# Reading a minibinder interface, one mutant at a time

Our target is a DUF4468 domain-containing protein from Cytophagales.

Target sequence: MKKSINLILCLFLITGISMAQEFPSQVWHPGKVFLTSGQMSEGKVKYDLDANVVLVQTNTVETYSSASITYFEIFDEVYGGIRTFYSLPYALNSDYKTPIFFEVLTEGEDITLLCREFITTDNRGYNSYAMRGMYMNPMWGMPMMGRGFSRLDFNFYFLQDQKIYKYNQKKSVLLKEIMDDKSSEMKLYMRKHKLSHDKRGDLLRITAYYNQLKSNS

Starting minibinder: GLRAEYEAVKAEWLEKLHEHWLKGTTLSPELIRAHNQVQEVYRSTDVNPSDDGMRELIAIRRRIIELVA

A model of the two together, with the target as the first chain:
């Protein structure tokens, strides 16, 4: 009985830790990095999109900037399979285009969907919990004020005519500006399949269908 | 049951796709398309997919396992 209880507690703790702490940018993945020199480096890879660098662990740990990388791939066992990132010229926070890492979600002859993930904090649920704790136990609530729950979120971009456009995640812009020549077909497709204009998987599916329609016309 | 089949197919899919990815640098157009279909469904179904989501992923992942065999 005590052995069974200890085993259950160990399994619960391991599961809880794994669920709470591991965003893709925080772990090492099997990876392949393709350099602008034409060389390839294969090892455990950890990316940092904010710094636009990639760490590669082989016998040692090497750091490569987006300026040295054409593209890299990781095998992401948690979030699903092969993920591909390109270094592309883009003016992210300035007037100057610099090499910026973008994840390629789906590629087409007319339009390519890119994203950049980031970790953000959601305080709504935590604030309600903290206030309830403070009401029931004033001392318990004070040091927990302002803390939130981390989640993964995304900025989306479209590559068209060799230019990258940031998608403001508005349905009207998607249908009337980006996909305007197929707007009616795209609206019907999104409605039929209940696709959101701003979720990673749904937007991937929307963009793939748009490219399919363009290639058939 | 369905959950047990889903977990078993997911584990085999990860293993076989990883082995294939390690061996080669070129994915066939059919494999790329099937892999993209997993990406369409997997990221939208979170940790706990619905029964229909699980059936869809089982089918797509089995197709990938066959393609990389």
């Amino acid at each position: 009985m005590k052995k069974s209880i200890n085993l259950i507690l160990c399994l619960f703790l391991i599961t809880g830790i794994s669920m709470a702490q591991e965003f893709p940018s925080q772990v090492w993945h099997p990876g392949k990095v393709f350099l602008t020199s034409g060389q390839m480096s294969e090892g455990k890879v950890k990316y940092d999109l904010d710094a636009n660098v990639v760490l590669v662990q082989t016998n040692t740990v090497e750091t490569y900037s987006s300026a040295s990388i054409t593209y890299f791939e990781i095998f992401d066992e948690v979030y699903g399979g092969i993920r591909t990132f390109y270094s592309l010229p883009y003016a992210l926070n300035s007037d100057y285009k610099t090499p910026i890492f973008f994840e390629v979600l789906t590629e087409g002859e007319d339009i390519t969907l890119l994203c950049r993930e980031f970790i953000t904090t959601d305080n709504r649920g935590y604030n309600s919990y903290a206030m309830r704790g403070m009401y029931m136990n004033p001392m318990w609530g004070m040091p927990m004020m302002g803390r939130g729950f981390s989640r993964l979120d995304f900025n989306f971009y479209f590559l068209q005519d060799q230019k990258i456009y940031k998608y403001n995640q508005k349905k009207s812009v998607l249908l009337k500006e980006i996909m305007d020549d197929k707007s009616s077909e795209m609206k019907l497709y999104m409605r039929k399949h209940k696709l959101s204009h701003d979720k990673r998987g749904d937007l991937l599916r929307i963009t793939a269908y748009y490219n399919q329609l363009k290639s058939n016309s | 049951g369905l959950r047990a089949e889903y977990e078993a197919v997911k584990a085999e899919w990860l293993e076989k796709l990883h082995e294939h990815w390690l061996k080669g640098t070129t994915l066939s157009p059919e494999l790329i398309r099937a892999h993209n279909q997993v990406q369409e469904v997997y990221r939208s179904t979170d940790v706990n997919p619905s029964d229909d989501g699980m059936r869809e992923l089982i089918a797509i992942r089995r197709r990938i396992i066959e393609l990389v065999a």

The structures and binding effects here are model predictions, so experiments might tell a different story.

## Helix 2 at position 43

We begin on the binder's second helix with R43Q, and predicted binding is much stronger. The arginine makes no lasting contact, whereas the glutamine settles against the target's R200 and G201. A shorter, neutral side chain probably fits here because it avoids putting one positive charge beside another. This mutant becomes our working design.

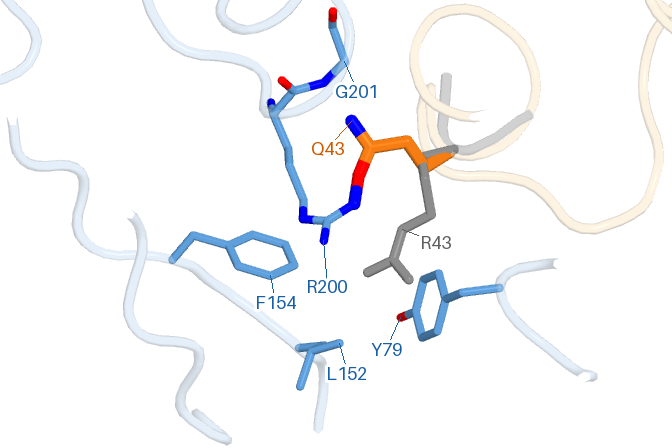
R43Q near target Y79, R200 and G201, with the old side chain in gray, the new one in orange and target residues in blue. Throughout, dashed lines are the polar contacts of just the one model drawn; a bond that most other predictions lack is treated as absent in the text.

## The aromatic side chains of both helices

Now take L14Y+W21M, both on helix 1. The modelled interaction gets much weaker. In the working design, L14 rests on target F75 and E77. W21 covers target P30 to K32, E73 to F75 and I82, and hydrogen-bonds to E73 and, through its own backbone, to K32. The mutant cannot be placed reliably on the target, and we cannot apportion the loss between its edits.

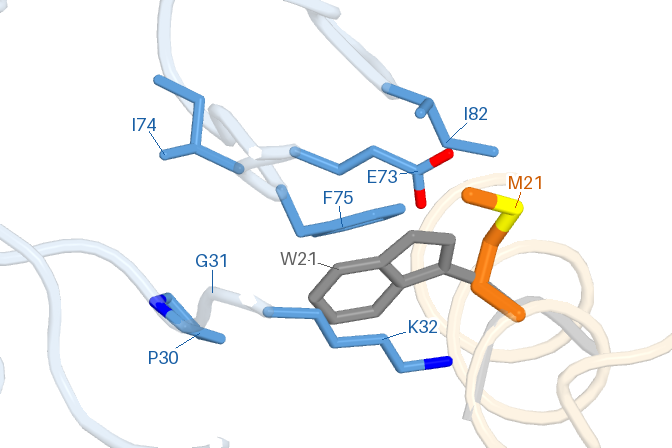
W21M, laid onto the earlier design's pose, among target P30, K32, E73, F75 and I82.

With W21F alone, predicted binding is sharply reduced. Again there is no trustworthy bound arrangement to inspect. Phenylalanine is aromatic, but it is smaller than tryptophan and has no side-chain donor for target E73, which suggests that a ring alone is not enough. We keep W21.

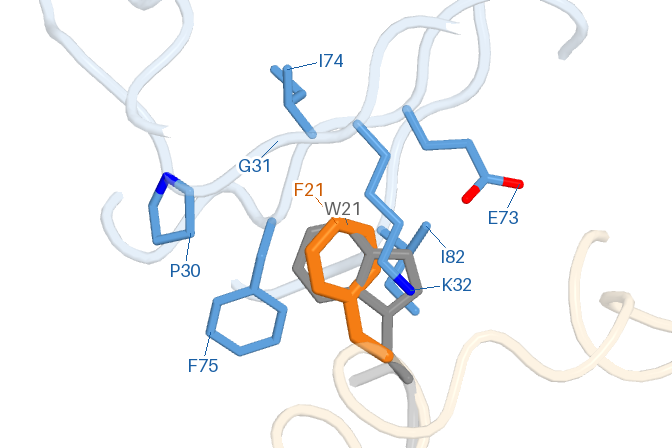
W21F with target K32, E73, F75 and I82.

L27F+Y42F edits the binder's loop and helix 2, and leaves predicted binding about the same. F27 leans on target I82, which leucine only grazes. Meanwhile, F42 gives up the tyrosine's hydrogen bond to the target's V78 backbone and its packing against Y79. The effects may cancel, or both may be small. Neither edit is kept.

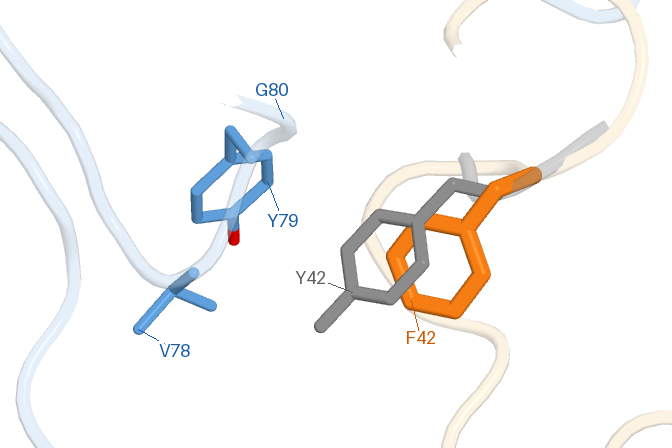
Y42F beside target V78, Y79 and G80.

W21L+E40Q, with an edit on each helix, comes out far behind in the prediction. Binder E40 normally lies against target L204 and R205, but this mutant has no dependable placement to compare. Given W21F, we can suspect the loss of tryptophan, although the pair does not isolate it.

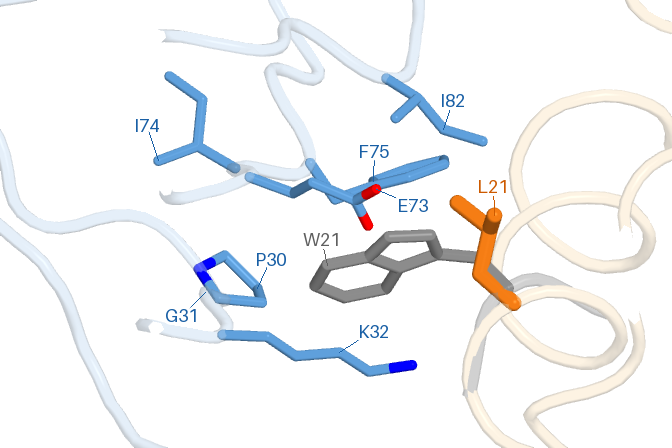
W21L, overlaid on the earlier design's pose, with target K32, E73, F75 and I82.

On helix 2, H35R makes predicted binding much weaker. Histidine both rests against target I82 and hydrogen-bonds to its backbone, while with arginine the binder's position becomes uncertain. A compact ring plausibly makes both contacts at a distance that suits a long, charged side chain poorly. H35 stays.

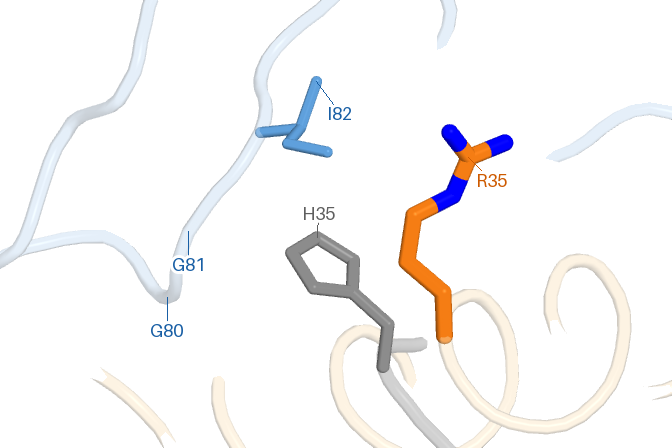
H35R next to target G80, G81 and I82.

## The end of helix 1 and the loop

Next is H18K+G24N, and predicted binding is improved. On helix 1, K18 keeps the histidine's contact with target F75 and also reaches P30. In the loop, glycine only brushes target K32, whereas N24 hydrogen-bonds to it through the binder's backbone.

Elsewhere, binder T25 meets target F34, binder Q43 bonds to the target's Y79 backbone, and binder E40 trades target R205 for A208. We cannot credit either edit separately, and both enter the working design.

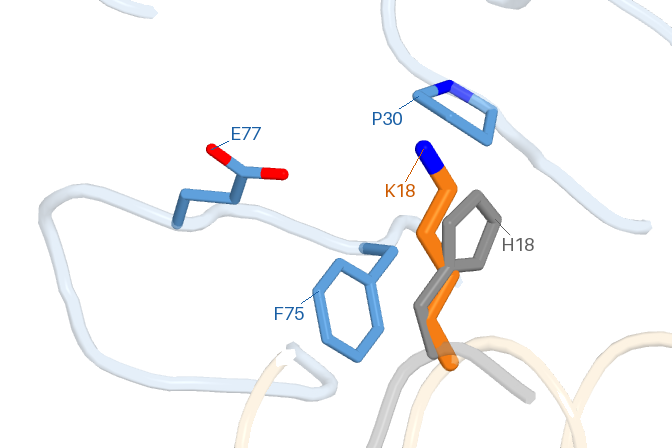
H18K with target P30, F75 and E77.

W21Y leaves the modelled interaction essentially unchanged. Tyrosine covers less of the target, yet still lies against K32, E73, F75 and I82 and preserves both hydrogen bonds. Recall that phenylalanine differs from it only by lacking the hydroxyl. The likely requirement is therefore an aromatic ring that can also donate a hydrogen bond to target E73. The working design retains tryptophan.

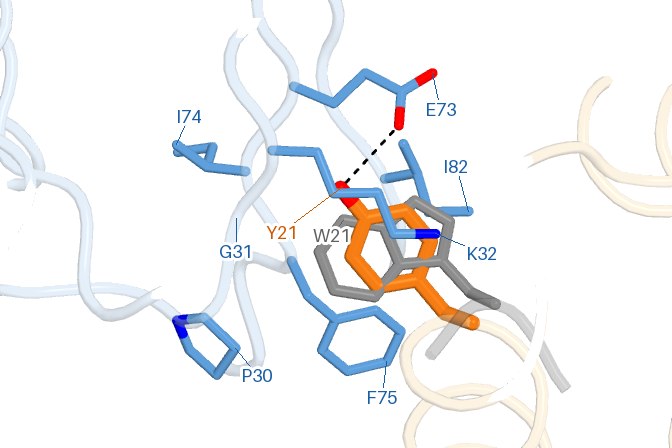
W21Y among target P30, K32, E73, F75 and I82.

## Around the target's E77 to G80

With Q39F, on helix 2, the modelled interaction gets weaker. Phenylalanine reaches target L204 but cannot make the glutamine's hydrogen bond to the G80 backbone. Nearby, binder Q43 also loses its bonds to target Y79 and R200. The new hydrophobic contact apparently does not repay the disruption of this polar network, and Q39 stays.

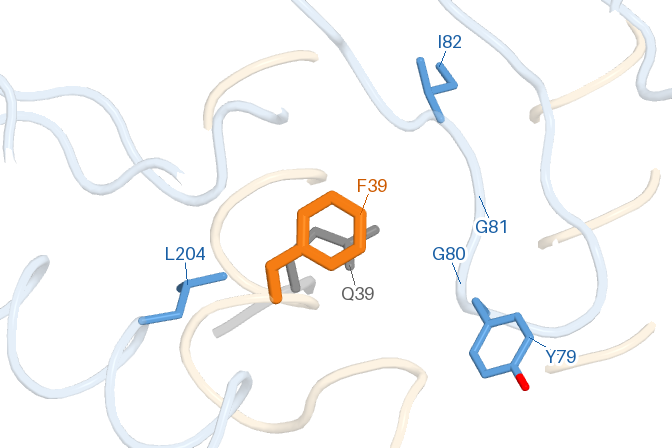
Q39F with target Y79, G80 and L204.

Over on helix 1, L14K comes out about level in the prediction. Lysine's hydrocarbon stem can stand in for leucine against target F75, and the residue adds a hydrogen bond to the E77 backbone. Binder Q39 gains contact with target Y79, but binder Y42 and Q43 lose their bonds to the target backbone. This looks like an even trade, and we keep leucine.

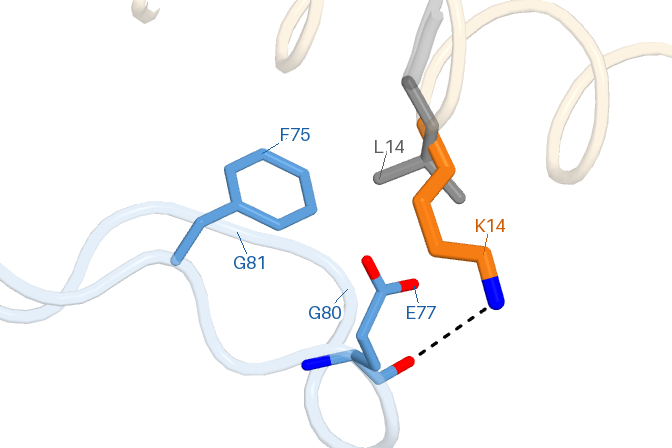
L14K beside target F75, E77 and G80.

For V38H, on helix 2, predicted binding is stronger. Neither valine nor histidine holds a steady contact with the target in this comparison. In fact, binder K18 loses touch with target P30, and binder Y42 loses its bond to target V78. The contacts do not explain the gain, but H38 is carried forward.

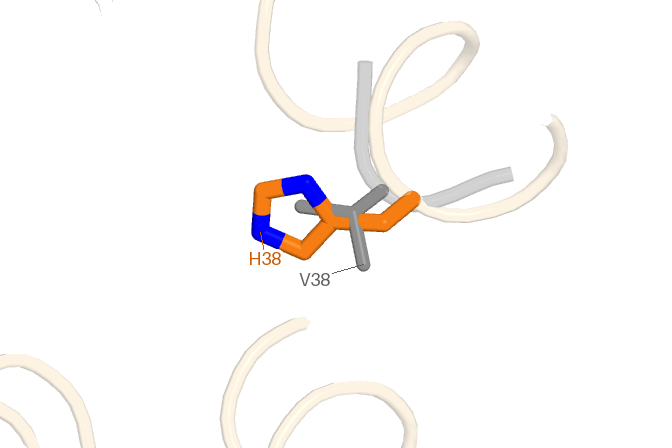
V38H on the binder, with no target residue close enough to draw.

W13Y, on helix 1, comes out ahead in the prediction. Tryptophan simply lies against target G80, while tyrosine hydrogen-bonds to its backbone. Glycine leaves the backbone accessible, so a well-placed hydroxyl may be worth more here than a larger ring.

Other contacts shift too. Binder L14 picks up target E77, binder N24 rearranges against target K32, and binder T25 and Q39 let go of target F34 and G80, respectively. Y13 joins the working design.

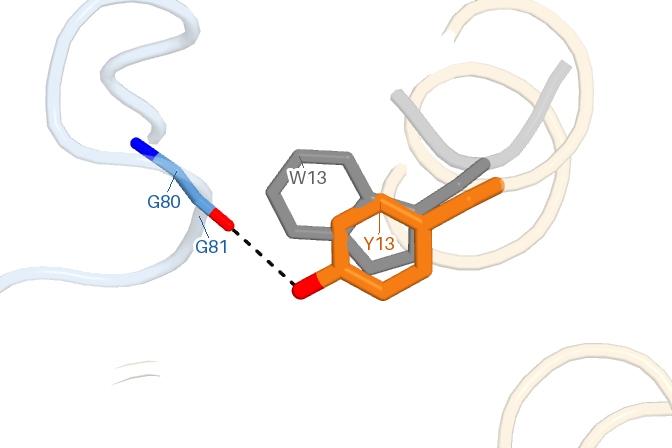
W13Y next to target G80 and G81.

## Helix 2 at positions 42 and 40

We return to Y42F, this time alone, and predicted binding is effectively unchanged. The ring stays against target Y79 and G80, though the hydrogen bond to the V78 backbone goes, as does a salt bridge from binder K18 to target E77. In contrast to position 21, a side-chain donor seems dispensable here. The edit is not adopted.

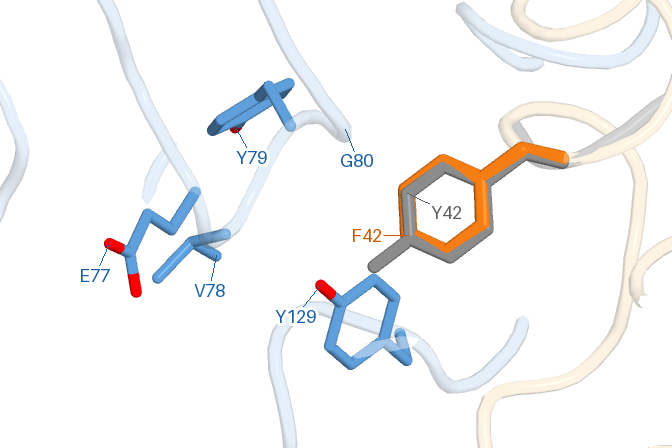
Y42F with target E77, V78, Y79 and G80.

E40Q by itself makes no appreciable difference to predicted binding. Glutamate and glutamine both lie against target L204 and A208, so their shared shape probably matters more than charge. That adds to our suspicion of W21L in the earlier pair, although the background has since changed. We keep E40.

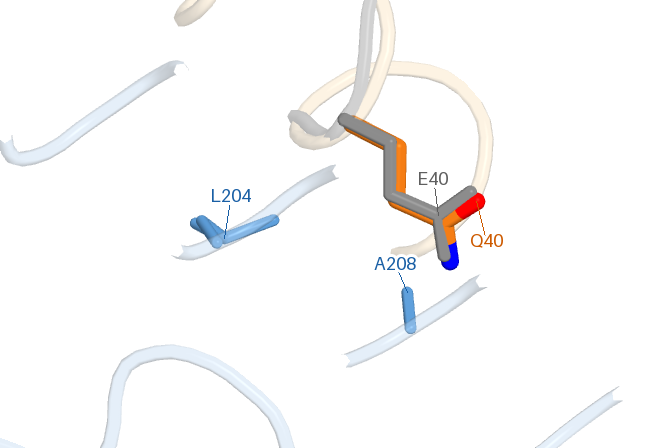
E40Q beside target L204 and A208.

## Around the target's F75 and I82

With K18A, on helix 1, the modelled interaction holds about steady. Alanine still touches target F75 but cannot form the salt bridge to E77. That bridge apparently contributes little, as is common for charge pairs exposed to water. K18 remains in the working design.

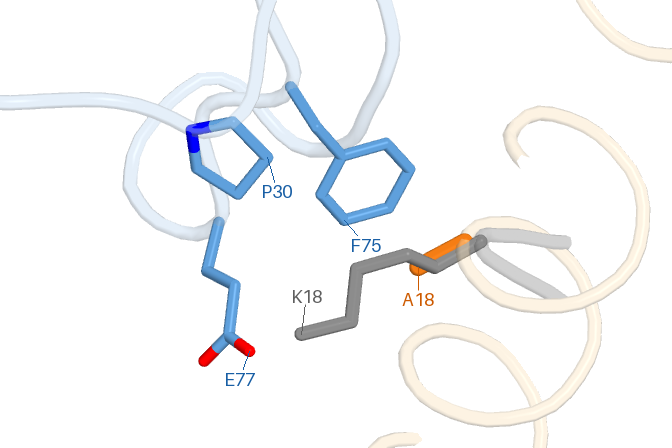
K18A with target P30, F75 and E77.

In the loop, L27Y comes out neither ahead nor behind in the prediction. Leucine skims target I82, and tyrosine makes equally faint contact with K32 and E73. Position 27 seems peripheral, which also fits the earlier mutant containing F27. We leave it as leucine.

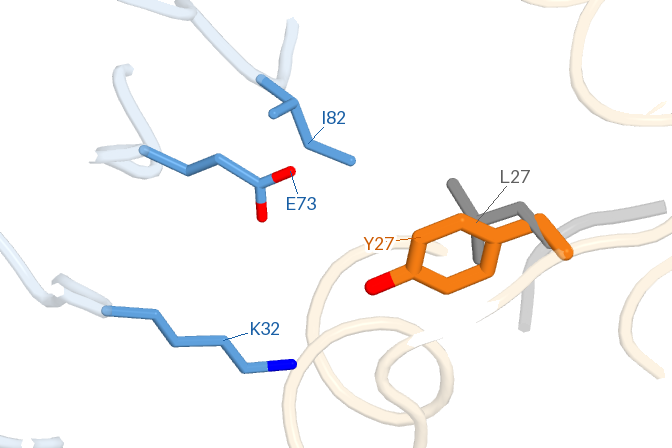
L27Y near target K32, E73 and I82.

On helix 1, L17R greatly reduces predicted binding. Both side chains contact target F75, and the changes elsewhere, around binder N24, also occur in mutants that come out level. So the contacts alone do not explain the loss. One possibility is the cost of burying a bulky, charged group where leucine sits. L17 stays.

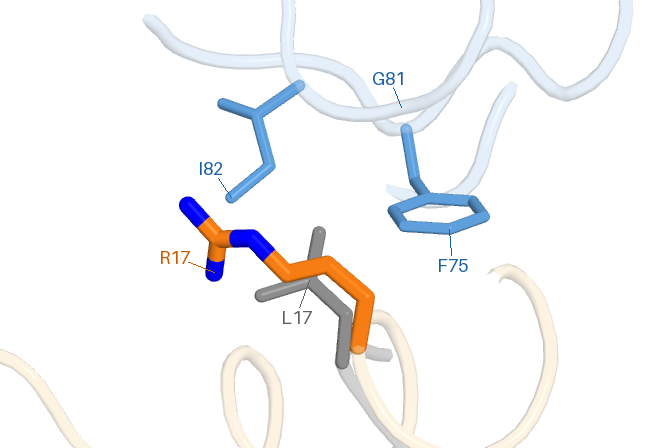
L17R with target F75, G81 and I82.

## The whole interface

The best design of the series carries W13Y+H18K+G24N+V38H+R43Q, and its predicted binding is much stronger than that of the start. In its confidently modelled complex, binder H38 does touch target G80, and binder N24 hydrogen-bonds to target K32 and E42.

Final sequence: GLRAEYEAVKAEYLEKLKEHWLKNTTLSPELIRAHNQHQEVYQSTDVNPSDDGMRELIAIRRRIIELVA

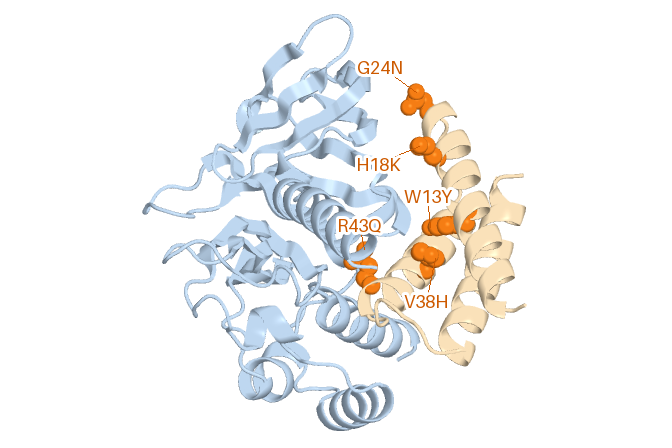
The final complex, with the target in pale blue, the binder in pale orange and side chains that differ from the start as orange spheres.

So what does this target want from a binder? Against its strands, the predictions favor an aromatic hydrogen-bond donor at binder position 21, either tryptophan or tyrosine, with leucine at 17 and histidine at 35. Along the target's Y79 and G80 backbone, they favor neutral hydrogen-bonding side chains: tyrosine at binder position 13 and glutamine at 39 and 43, the latter also reaching target R200. They also prefer binder H38, for unclear reasons, and K18 with N24, although alanine serves about as well at 18.

Binder positions 14, 27, 40 and 42 have some latitude in the predictions. The choices to avoid are arginine at 17, 35 or 43, phenylalanine at 39, and a side chain at 21 that gives up the hydrogen bond to target E73.